# Editing a nanobody against a DUF3471 domain-containing protein

Our target is a DUF3471 domain-containing protein from Sphingomonadales.

Target sequence: MTIGRIFASMLLASVPMTGIAQTAEVTVPPAVLVGYAGTYQTEGPAVTVKLGLDGSFTIAPGMQEPRALRAKSDTEFTVEGTPMRVVFHPKDGKTDSLTIYRGERELHGTRVSK

Starting nanobody, numbered sequentially along the chain: QVQLQESGGGLVQPGGSLRLSCAASGSSISLYSMGWYRQDPGKGRELVALITTGGGINYAGSVKGRFTISRDNAKNTVYLEMSSLKPEDTAVYYCNAYLERGFLDVEIFWGQGTQVTVSS

Modelled complex:
């Protein structure tokens, strides 16, 4: 008798179906990405955003190895292999700033030498 | 944890010179990239000069050739030599230090600022 109610293993069915946030990346047109490319000075290191000829879109602080930016929207990206997010702030067809989030902390970057 | 104290600001005539000092305590500046920023009232802080732990130096275009950043690890002090000063150089100047703990994982320290006024 006791076994039948324990088999209300509905708990099993709900775990994989809890709507775990999907992490699928969106596609951002290359023309938009070109507008984001450049060097931005933060309160710490300068960061270089680059759109490569192979379509790679990357960020690198100082002299560190670049890491890929993966789009969550047209303006918000995750940094591969890190908990960081990068948000670009386009205005009137130009992008002169970005914000890098590390949890609740922020670095604010302003485009250097247009 | 480093603490930073600026000094050397003041009133100077156009074309004049000043030397700003940023004395550090609590930690060696050799562990940090060190910089100078400036700010007008109601505006954001603008990078003026940076010297990295590796010795790389970068200047804002508006000050290149007129300002020189240097560090003296033995005195735990960073300097900004300012020459050919212009009225547009008028600002509060802040010393800045940062330490990278990982990719884009940065710890940032600021001084209190020193006023530079360039006026005839």
């Amino acid at each position: 008798m006791t076994i039948g109610r324990i088999f209300a293993s509905m708990l099993l069915a709900s775990v994989p179906m809890t709507g775990i946030a999907q992490t699928a990346e969106v596609t951002v047109p290359p023309a938009v990405l070109v507008g984001y490319a450049g060097t931005y000075q933060t309160e710490g290191p300068a960061v270089t955003v680059k759109l490569g000829l192979d379509g790679s879109f990357t960020i690198a602080p100082g002299m560190q190895e670049p890491r890929a930016l993966r789009a969550k929207s047209d303006t918000e990206f995750t940094v591969e292999g890190t908990p960081m997010r990068v948000v670009f702030h386009p205005k009137d067809g130009k992008t002169d700033s970005l914000t890098i989030y590390r949890g609740e902390r922020e670095l604010h970057g302003t485009r250097v030498s247009k | 944890q480093v603490q930073l104290q600026e000094s050397g600001g003041g009133l100077v005539q156009p074309g004049g010179s000043l030397r700003l000092s940023c004395a550090a305590s609590g930690s060696s500046i050799s562990l940090y990239s060190m910089g100078w920023y400036r700010q007008d009232p109601g505006k954001g802080r603008e990078l003026v000069a940076l010297i990295t732990t590796g010795g790389g130096i970068n200047y804002a275009g508006s000050v290149k050739g007129r300002f020189t950043i240097s560090r003296d690890n033995a005195k735990n002090t960073v300097y900004l030599e300012m020459s050919s000063l212009k009225p547009e150089d008028t600002a509060v100047y802040y010393c800045n230090a940062y330490l990278e703990r990982g990719f884009l994982d940065v710890e940032i320290f600021w001084g209190q600022g020193t006023q530079v006024t360039v006026s005839s």

Every structure and change in binding we discuss is a computational prediction, and none has been measured.

## Candidate 1

We begin with two edits to the nanobody, Ser33Asp in CDR1 and Val106Phe in CDR3. Ser33 has no steady partner, while Val106 rests against the target's Pro45 and Leu107.

The predicted effect is strongly negative, so the starting design remains the running best. The complex cannot be modelled with confidence, and from this pair alone we cannot tell whether the new charge or the larger ring is responsible.

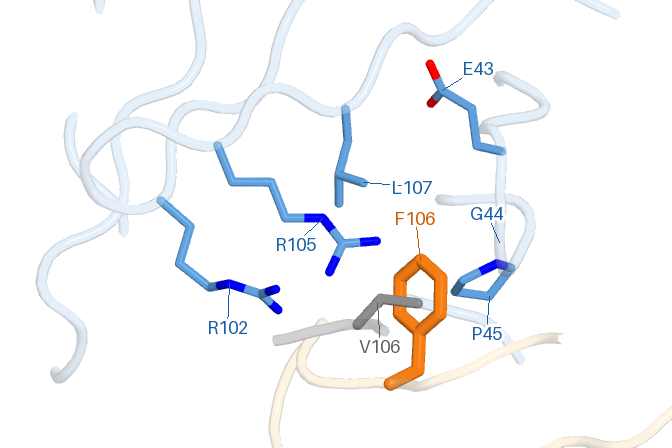
Val106Phe, with the old side chain in gray, the new one in orange and target residues, including Pro45 and Leu107, in blue. Only one of the repeated predictions is pictured each time, with dashes for its possible hydrogen bonds; the description keeps to bonds found in a majority of the models.

## Candidate 2

Now Val106Phe comes with another CDR3 edit, Arg101Leu. The valine touches target Pro45 and Leu107, and the arginine makes no lasting contact.

The modelled interaction gets stronger, and we carry both edits forward. Phe106 keeps the valine's partners and reaches target Pro61, while Leu101 only grazes target Arg105. Nearby, binder Leu104 gains target Val47 and Val79, and binder Asp105 gains target Met84. Fuller nonpolar packing may help, as may removing a positive charge near the target's arginines. Since phenylalanine is tolerated here, Asp33 becomes the likelier problem in candidate 1.

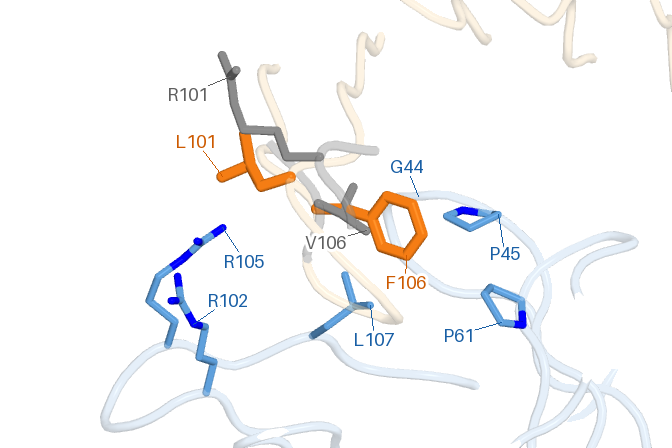
Val106Phe and Arg101Leu beside target Pro45, Pro61, Arg105 and Leu107.

## Candidate 3

Phe103Tyr and Phe106Tyr each add a hydroxyl to a CDR3 ring. Phe103 lies among target Ile59, Pro61, Arg67, Val79 and Thr82, and Phe106 covers Pro45, Pro61 and Leu107.

Predicted affinity rises, making this the running best, with both tyrosines retained. Tyr103 hydrogen-bonds to the target backbone at Ile59 and Glu65 while still packing against Pro61, Arg67, Val79 and Thr82. Tyr106 gives up target Pro61, and binder Leu104 loses target Val47. The new hydrogen bonds plausibly outweigh those losses, although neither edit is tested alone.

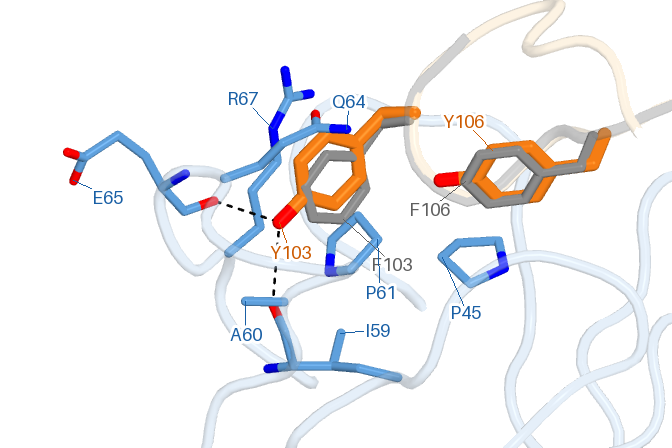
Phe103Tyr and Phe106Tyr with target Pro45, Ile59, Pro61, Glu65 and Arg67.

## Candidate 4

Next come Tyr103Asn and Asp105Ser. We have just seen Tyr103's packing and backbone bonds. Asp105 lies against target Met84 and Arg102, and now forms salt bridges with both Arg102 and Arg105.

This candidate is far inferior by the score, and no reliable binding arrangement emerges. Asparagine offers little nonpolar surface and serine cannot form a salt bridge, so either loss could explain the result.

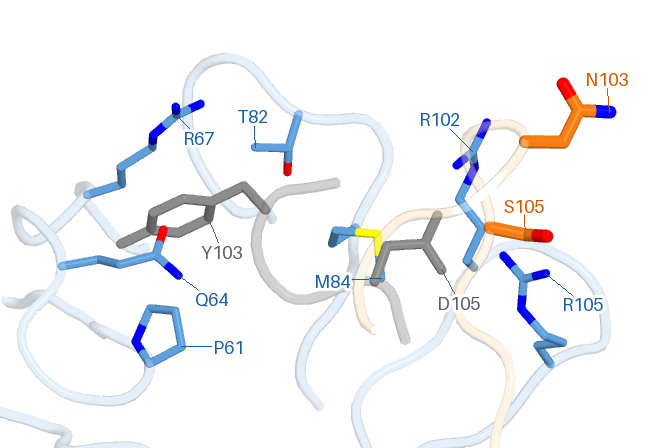
Tyr103Asn and Asp105Ser, laid onto the earlier design's pose near target Pro61, Arg67, Arg102 and Arg105.

## Candidate 5

Consider Tyr103Trp with Tyr106Phe, which keep both positions aromatic. Tyr103 bonds to the target backbone at Ile59 and Glu65, and Tyr106 sits on target Pro45 and Leu107.

Predicted affinity falls sharply, and the nanobody's placement becomes uncertain. Phe106 was accommodated in candidate 2, so suspicion falls on the tryptophan. Its double ring may be too bulky for this site, and it lacks the tyrosine's hydroxyl.

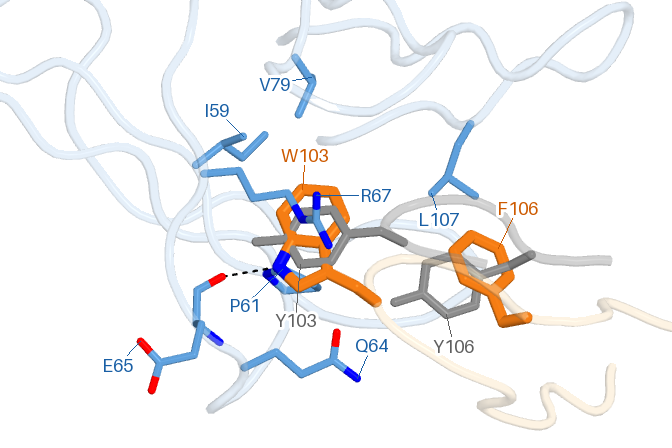
Tyr103Trp and Tyr106Phe among target Ile59, Pro61, Glu65, Arg67 and Leu107.

## Candidate 6

Asp105Asn and Ile108Arg both shift CDR3 toward positive charge. Asp105 pairs with target Arg102 and Arg105, while Ile108 leans on target Glu43 and Leu107.

The pair is predicted to be strongly deleterious, leaving no trustworthy complex to inspect. You might imagine the new arginine pairing with target Glu43, but we have no evidence that it does. Losing the aspartate's charge or the isoleucine's packing could each be costly.

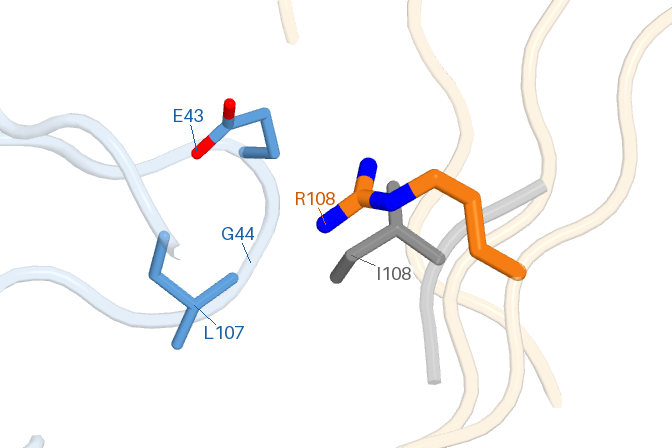
Ile108Arg next to target Glu43, Gly44 and Leu107.

## Candidate 7

Here we exchange one nonpolar residue for another twice, with Leu101Val and Ile108Phe. Leu101 brushes target Arg105, and Ile108 contacts target Glu43 and Leu107.

The modelled interaction gets weaker. Val101 just reaches target Arg102, and Phe108 adds target Gly44 to the isoleucine's contacts. However, binder Asn96 loses its hydrogen bond to the backbone of target Glu43, and binder Trp110 loses its packing on that same residue. The larger ring may win its extra contact by displacing its neighbours.

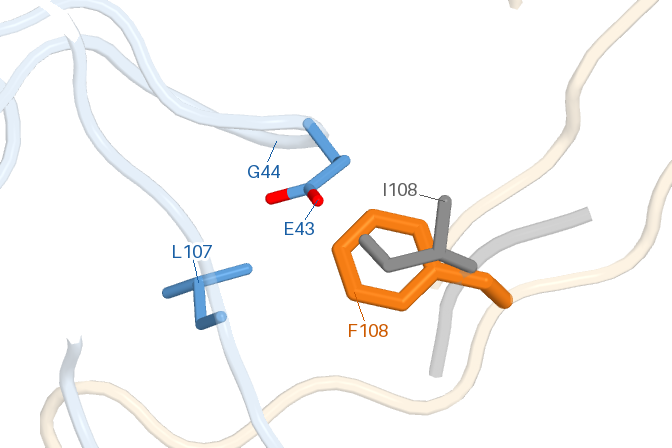
Ile108Phe with target Glu43, Gly44 and Leu107.

## Candidate 8

Moving earlier in CDR3, we have Tyr98Ser and Glu100Ser. Tyr98 lies over target Gly44 and Pro45, and Glu100 hydrogen-bonds to target Gln64.

We see a large negative predicted effect. Ser98 finds a hydrogen bond to the backbone of target Glu43, but binder Asn96 loses its own bond there, and Ser100 has no stable partner. The serines appear too short to replace a ring covering the target's loop and a side chain reaching its glutamine.

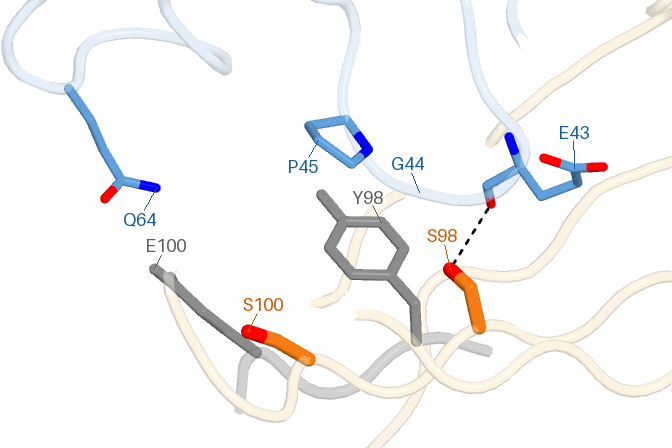
Tyr98Ser and Glu100Ser near target Glu43, Gly44, Pro45 and Gln64.

## Candidate 9

Take Leu104Lys with Asp105Gly. Leu104 sits in a nonpolar patch formed by target Ile59, Pro61, Val79, Met84 and Ile100, and Asp105 bridges to target Arg102 and Arg105.

Predicted affinity falls steeply, with no convincing docked structure. Lysine would bring a charge into greasy surroundings, while glycine removes the salt bridges and may loosen the loop. Any of these could contribute.

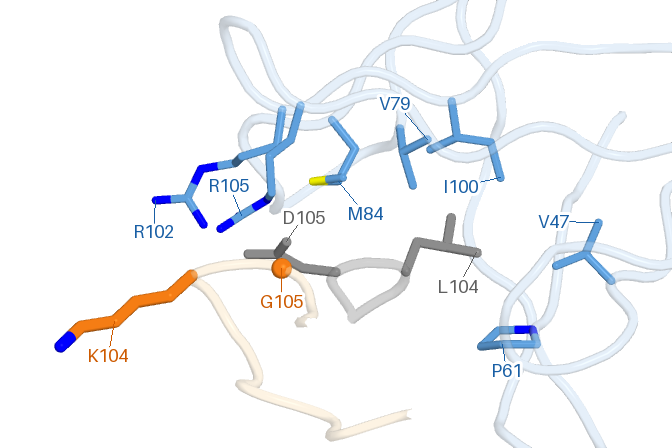
Leu104Lys and Asp105Gly, overlaid on the earlier design's pose with target Pro61, Val79, Met84, Ile100 and Arg102.

## Candidate 10

Leu101Tyr and Tyr106Trp enlarge two side chains. The leucine skims target Arg105, and the tyrosine meets target Pro45 and Leu107.

By the score, the result is far inferior to the running best. Tyr101 finds no steady contact. Trp106 leaves Pro45 for target Ile100, Arg102, Arg105, Glu106 and Leu107, with a backbone hydrogen bond to Arg105, and binder Asn58 gains a bond to target Gln41. Meanwhile, binder Asn96 loses its bond to target Glu43, and binder Tyr103 and Leu104 both lose target Ile59. The new contacts seem to come at the expense of the established fit.

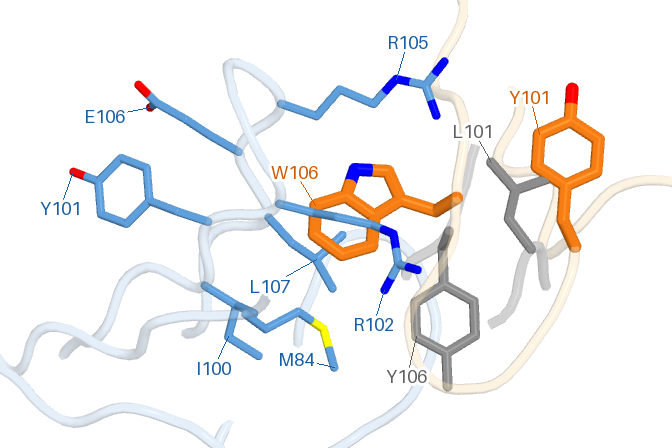
Tyr106Trp and Leu101Tyr alongside target Ile100, Arg102, Arg105, Glu106 and Leu107.

## Candidate 11

At the same positions, Leu101Val and Tyr106Val shrink the side chains that graze target Arg105 and cover target Pro45 and Leu107, respectively.

This combination is predicted to be deleterious. Val106 keeps both partners, but Val101 has no persistent contact, and binder Ile108 comes away from target Leu107. Valine fits at 106, as it did at the start, yet it probably fills the space less well than a single aromatic ring.

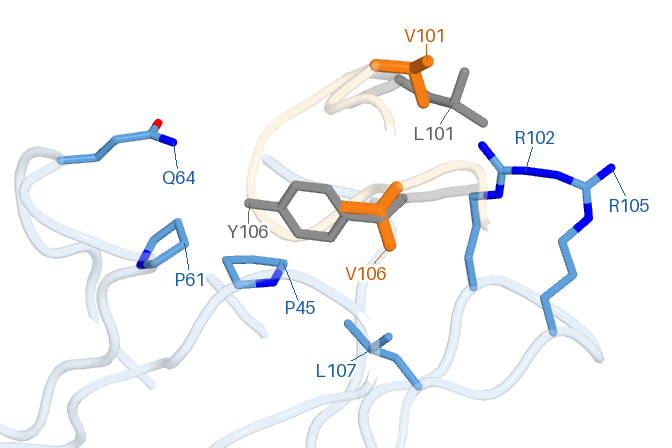
Tyr106Val and Leu101Val with target Pro45, Arg105 and Leu107.

## Candidate 12

Now we try Leu104Val and Tyr106Met. Leu104 reaches into the target patch around Val79, Met84 and Ile100, while Tyr106 rests on target Pro45 and Leu107.

The modelled interaction gets much weaker, and its geometry is unresolved. Both replacements are nonpolar, which suggests that shape matters too. Valine may fall short of the patch, and flexible methionine may be a poor substitute for a flat ring.

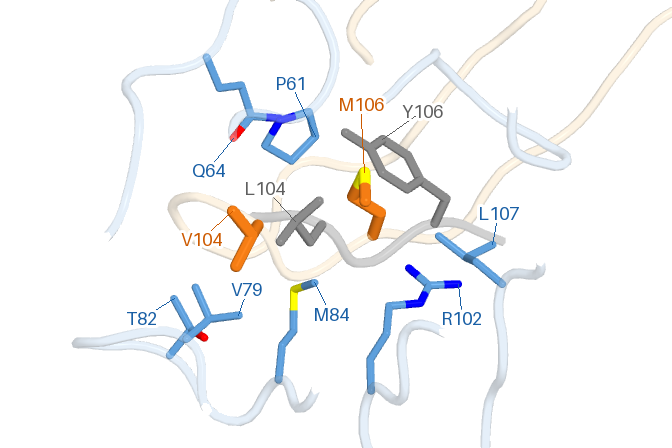
Leu104Val and Tyr106Met amid target Pro61, Val79, Met84 and Leu107.

## Candidate 13

Leu101Tyr returns, this time with Tyr103Asp. Leu101 has only its glancing contact with target Arg105, whereas Tyr103 bonds to the target backbone and packs against Pro61, Arg67, Val79 and Thr82.

The predicted effect is heavily negative, with no dependable placement on the target. Although target Arg67 offers a positive charge nearby, aspartate probably suits this partly nonpolar site badly. Tyr101 may share the blame.

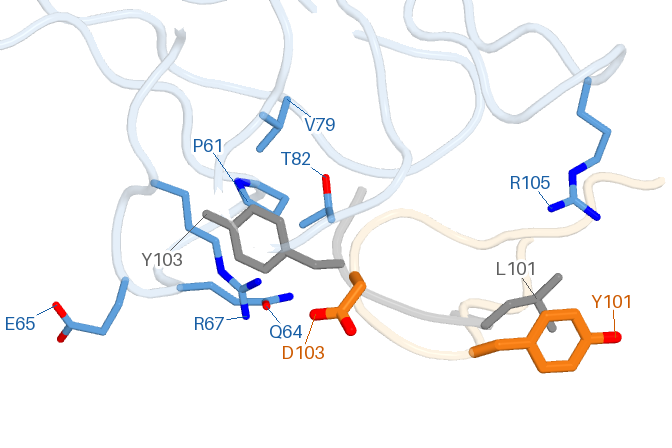
Tyr103Asp and Leu101Tyr, set on the earlier design's pose beside target Pro61, Arg67, Val79 and Arg105.

## Candidate 14

What about Leu104Val with Asp105Met? The leucine occupies the target's nonpolar patch, and the aspartate touches target Met84 while pairing with Arg102 and Arg105.

There is a large fall in predicted affinity, and we cannot read contacts with confidence. Methionine might in principle pack against target Met84, but it cannot replace the salt bridges. Valine at 104 also appeared in candidate 12, so both edits remain suspect.

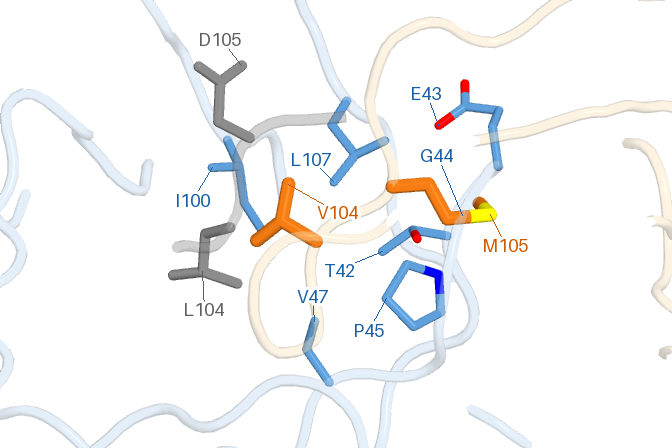
Leu104Val and Asp105Met, superimposed on the earlier design's pose with target Glu43, Pro45, Val47, Ile100 and Leu107.

## Candidate 15

Tyr103Phe and Tyr106Arg change the ring that bonds to the target backbone at Ile59 and Glu65, and the ring that lies on target Pro45 and Leu107.

Together they are predicted to be severely deleterious, and no clear binding mode survives. Earlier designs docked with Phe103, so the arginine is the likelier cause. It would put positive charge on a nonpolar surface close to the target's own arginines.

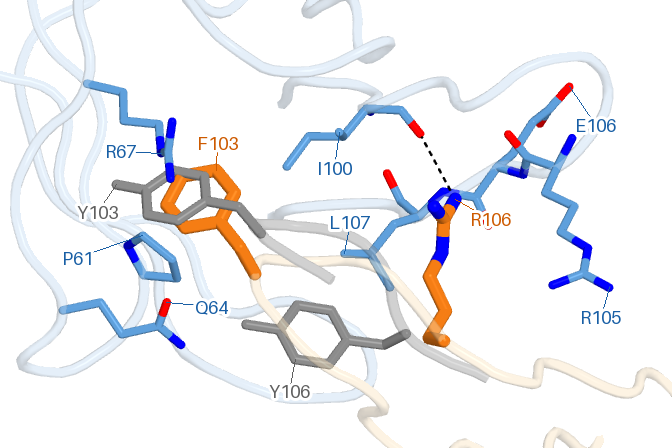
Tyr103Phe and Tyr106Arg near target Pro61, Arg67, Arg105 and Leu107.

## Candidate 16

We now pair Tyr106Arg with Leu101Glu. Again, the tyrosine covers target Pro45 and Leu107, and the leucine lightly touches target Arg105.

The candidate is greatly inferior by the score and has no credible bound structure. Any attraction between the glutamate and target Arg105 is apparently insufficient. With two different companion edits giving the same result, the case against arginine at 106 grows.

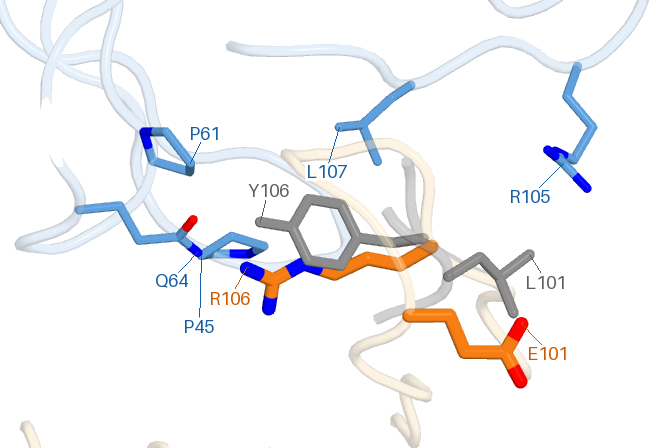
Tyr106Arg and Leu101Glu, placed on the earlier design's pose near target Pro45, Arg105 and Leu107.

## Candidate 17

Tyr98Ser and Ile108Met both face the same target loop. Tyr98 covers its Gly44 and Pro45, and Ile108 touches its Glu43 as well as target Leu107.

The modelled interaction becomes far weaker, with the nanobody's position left in doubt. As in candidate 8, losing the ring at 98 is a plausible cause, though neither candidate isolates that edit.

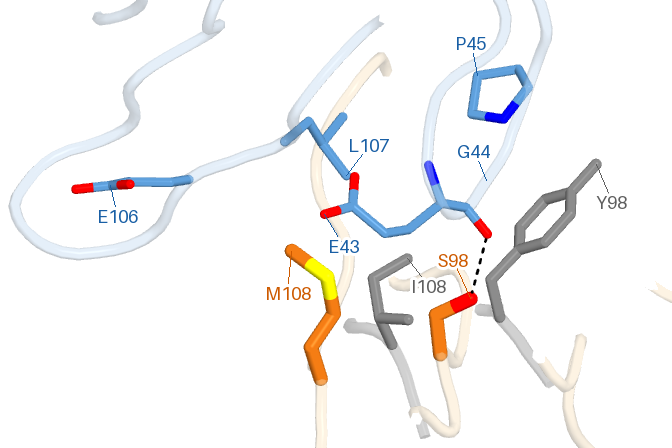
Ile108Met and Tyr98Ser beside target Glu43, Gly44, Pro45 and Leu107.

## Candidate 18

Here Gly54Asn in CDR2 accompanies Tyr103Pro. Gly54 has no regular contact with the target, while Tyr103 supplies ring packing and backbone hydrogen bonds.

Predicted affinity falls. Asn54 finds no steady partner either. Pro103 still touches target Arg67 and Thr82, but the hydrogen bonds and the packing on Pro61 and Val79 are gone, and binder Leu104 loses target Met84. Those losses probably explain the decline. The contacts do not tell us why it is milder than in the other candidates that replace Tyr103.

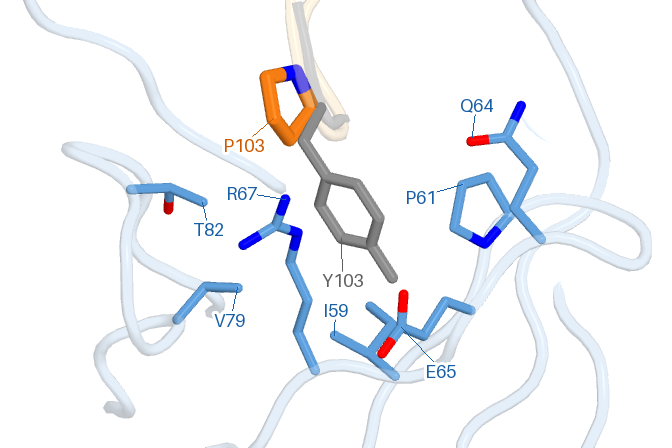
Tyr103Pro with target Ile59, Pro61, Glu65, Arg67 and Thr82.

## Candidate 19

We turn to Asn96Gly and Leu104Tyr. Asn96 hydrogen-bonds to the backbone of target Glu43, and Leu104 nestles among target Ile59, Pro61, Val79, Met84 and Ile100.

The predicted effect is strongly negative, and the complex is too uncertain to interpret. Glycine has no side chain to make the hydrogen bond, and tyrosine may be too large or too polar for the leucine's place.

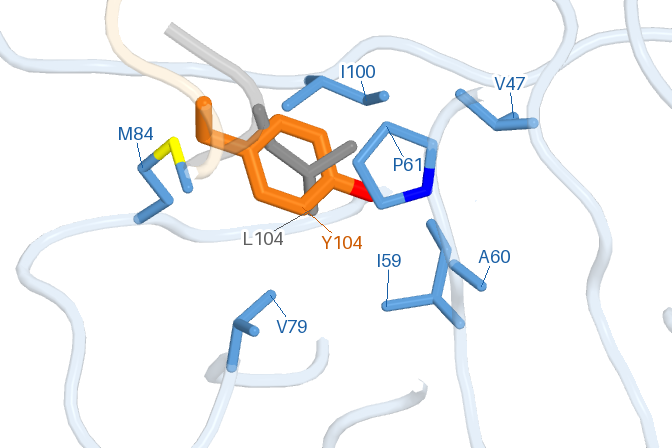
Leu104Tyr among target Ile59, Pro61, Val79, Met84 and Ile100.

## What this target wants from a binder

The best design overall is candidate 3, which carries Arg101Leu, Phe103Tyr and Val106Tyr relative to the start. It is far superior to the starting nanobody by the score, and its interface is predicted with confidence.

Final sequence: QVQLQESGGGLVQPGGSLRLSCAASGSSISLYSMGWYRQDPGKGRELVALITTGGGINYAGSVKGRFTISRDNAKNTVYLEMSSLKPEDTAVYYCNAYLELGYLDYEIFWGQGTQVTVSS

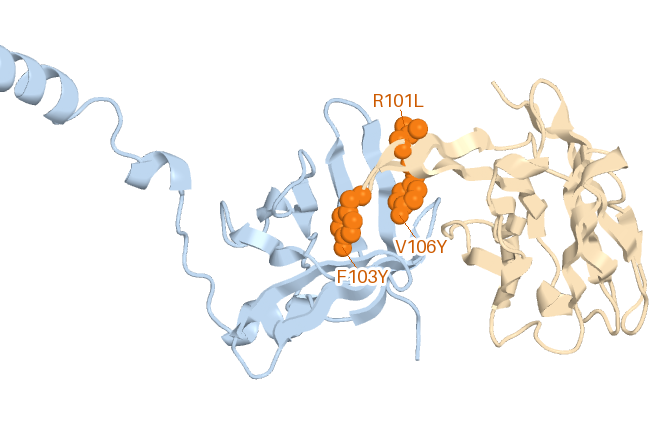
The whole final complex, with the target in pale blue, the binder in pale orange and the side chains that differ from the start as orange spheres.

The predictions favor an interface carried by CDR3. At its centre, they favor tyrosine at 103, for packing and for hydrogen bonds to the target backbone at Ile59 and Glu65. Leucine at 104 suits the target's nonpolar patch, and aspartate at 105 complements target Arg102 and Arg105. At 106, a single aromatic ring fares best against target Pro45 and Leu107. Binder position 101 holds leucine in the best design, though its faint contact explains little.

Around that centre, the predictions favor keeping binder Asn96, Tyr98, Ile108 and Trp110 on the target loop from Glu43 to Pro45, and binder Glu100 within reach of target Gln64. The framework also contributes Tyr37, bonded to the backbone of target Thr42, and Leu47, resting on target Gln41.

Because the edits come in pairs, what to avoid is an inference. The predictions argue against positive charge at binder positions 104, 106 and 108, against tryptophan at 103 or 106, and against resizing Leu104 or removing the charge at 105 or the ring at 98. They favor side chains that fit their own site while preserving their neighbours' hydrogen bonds to the target backbone.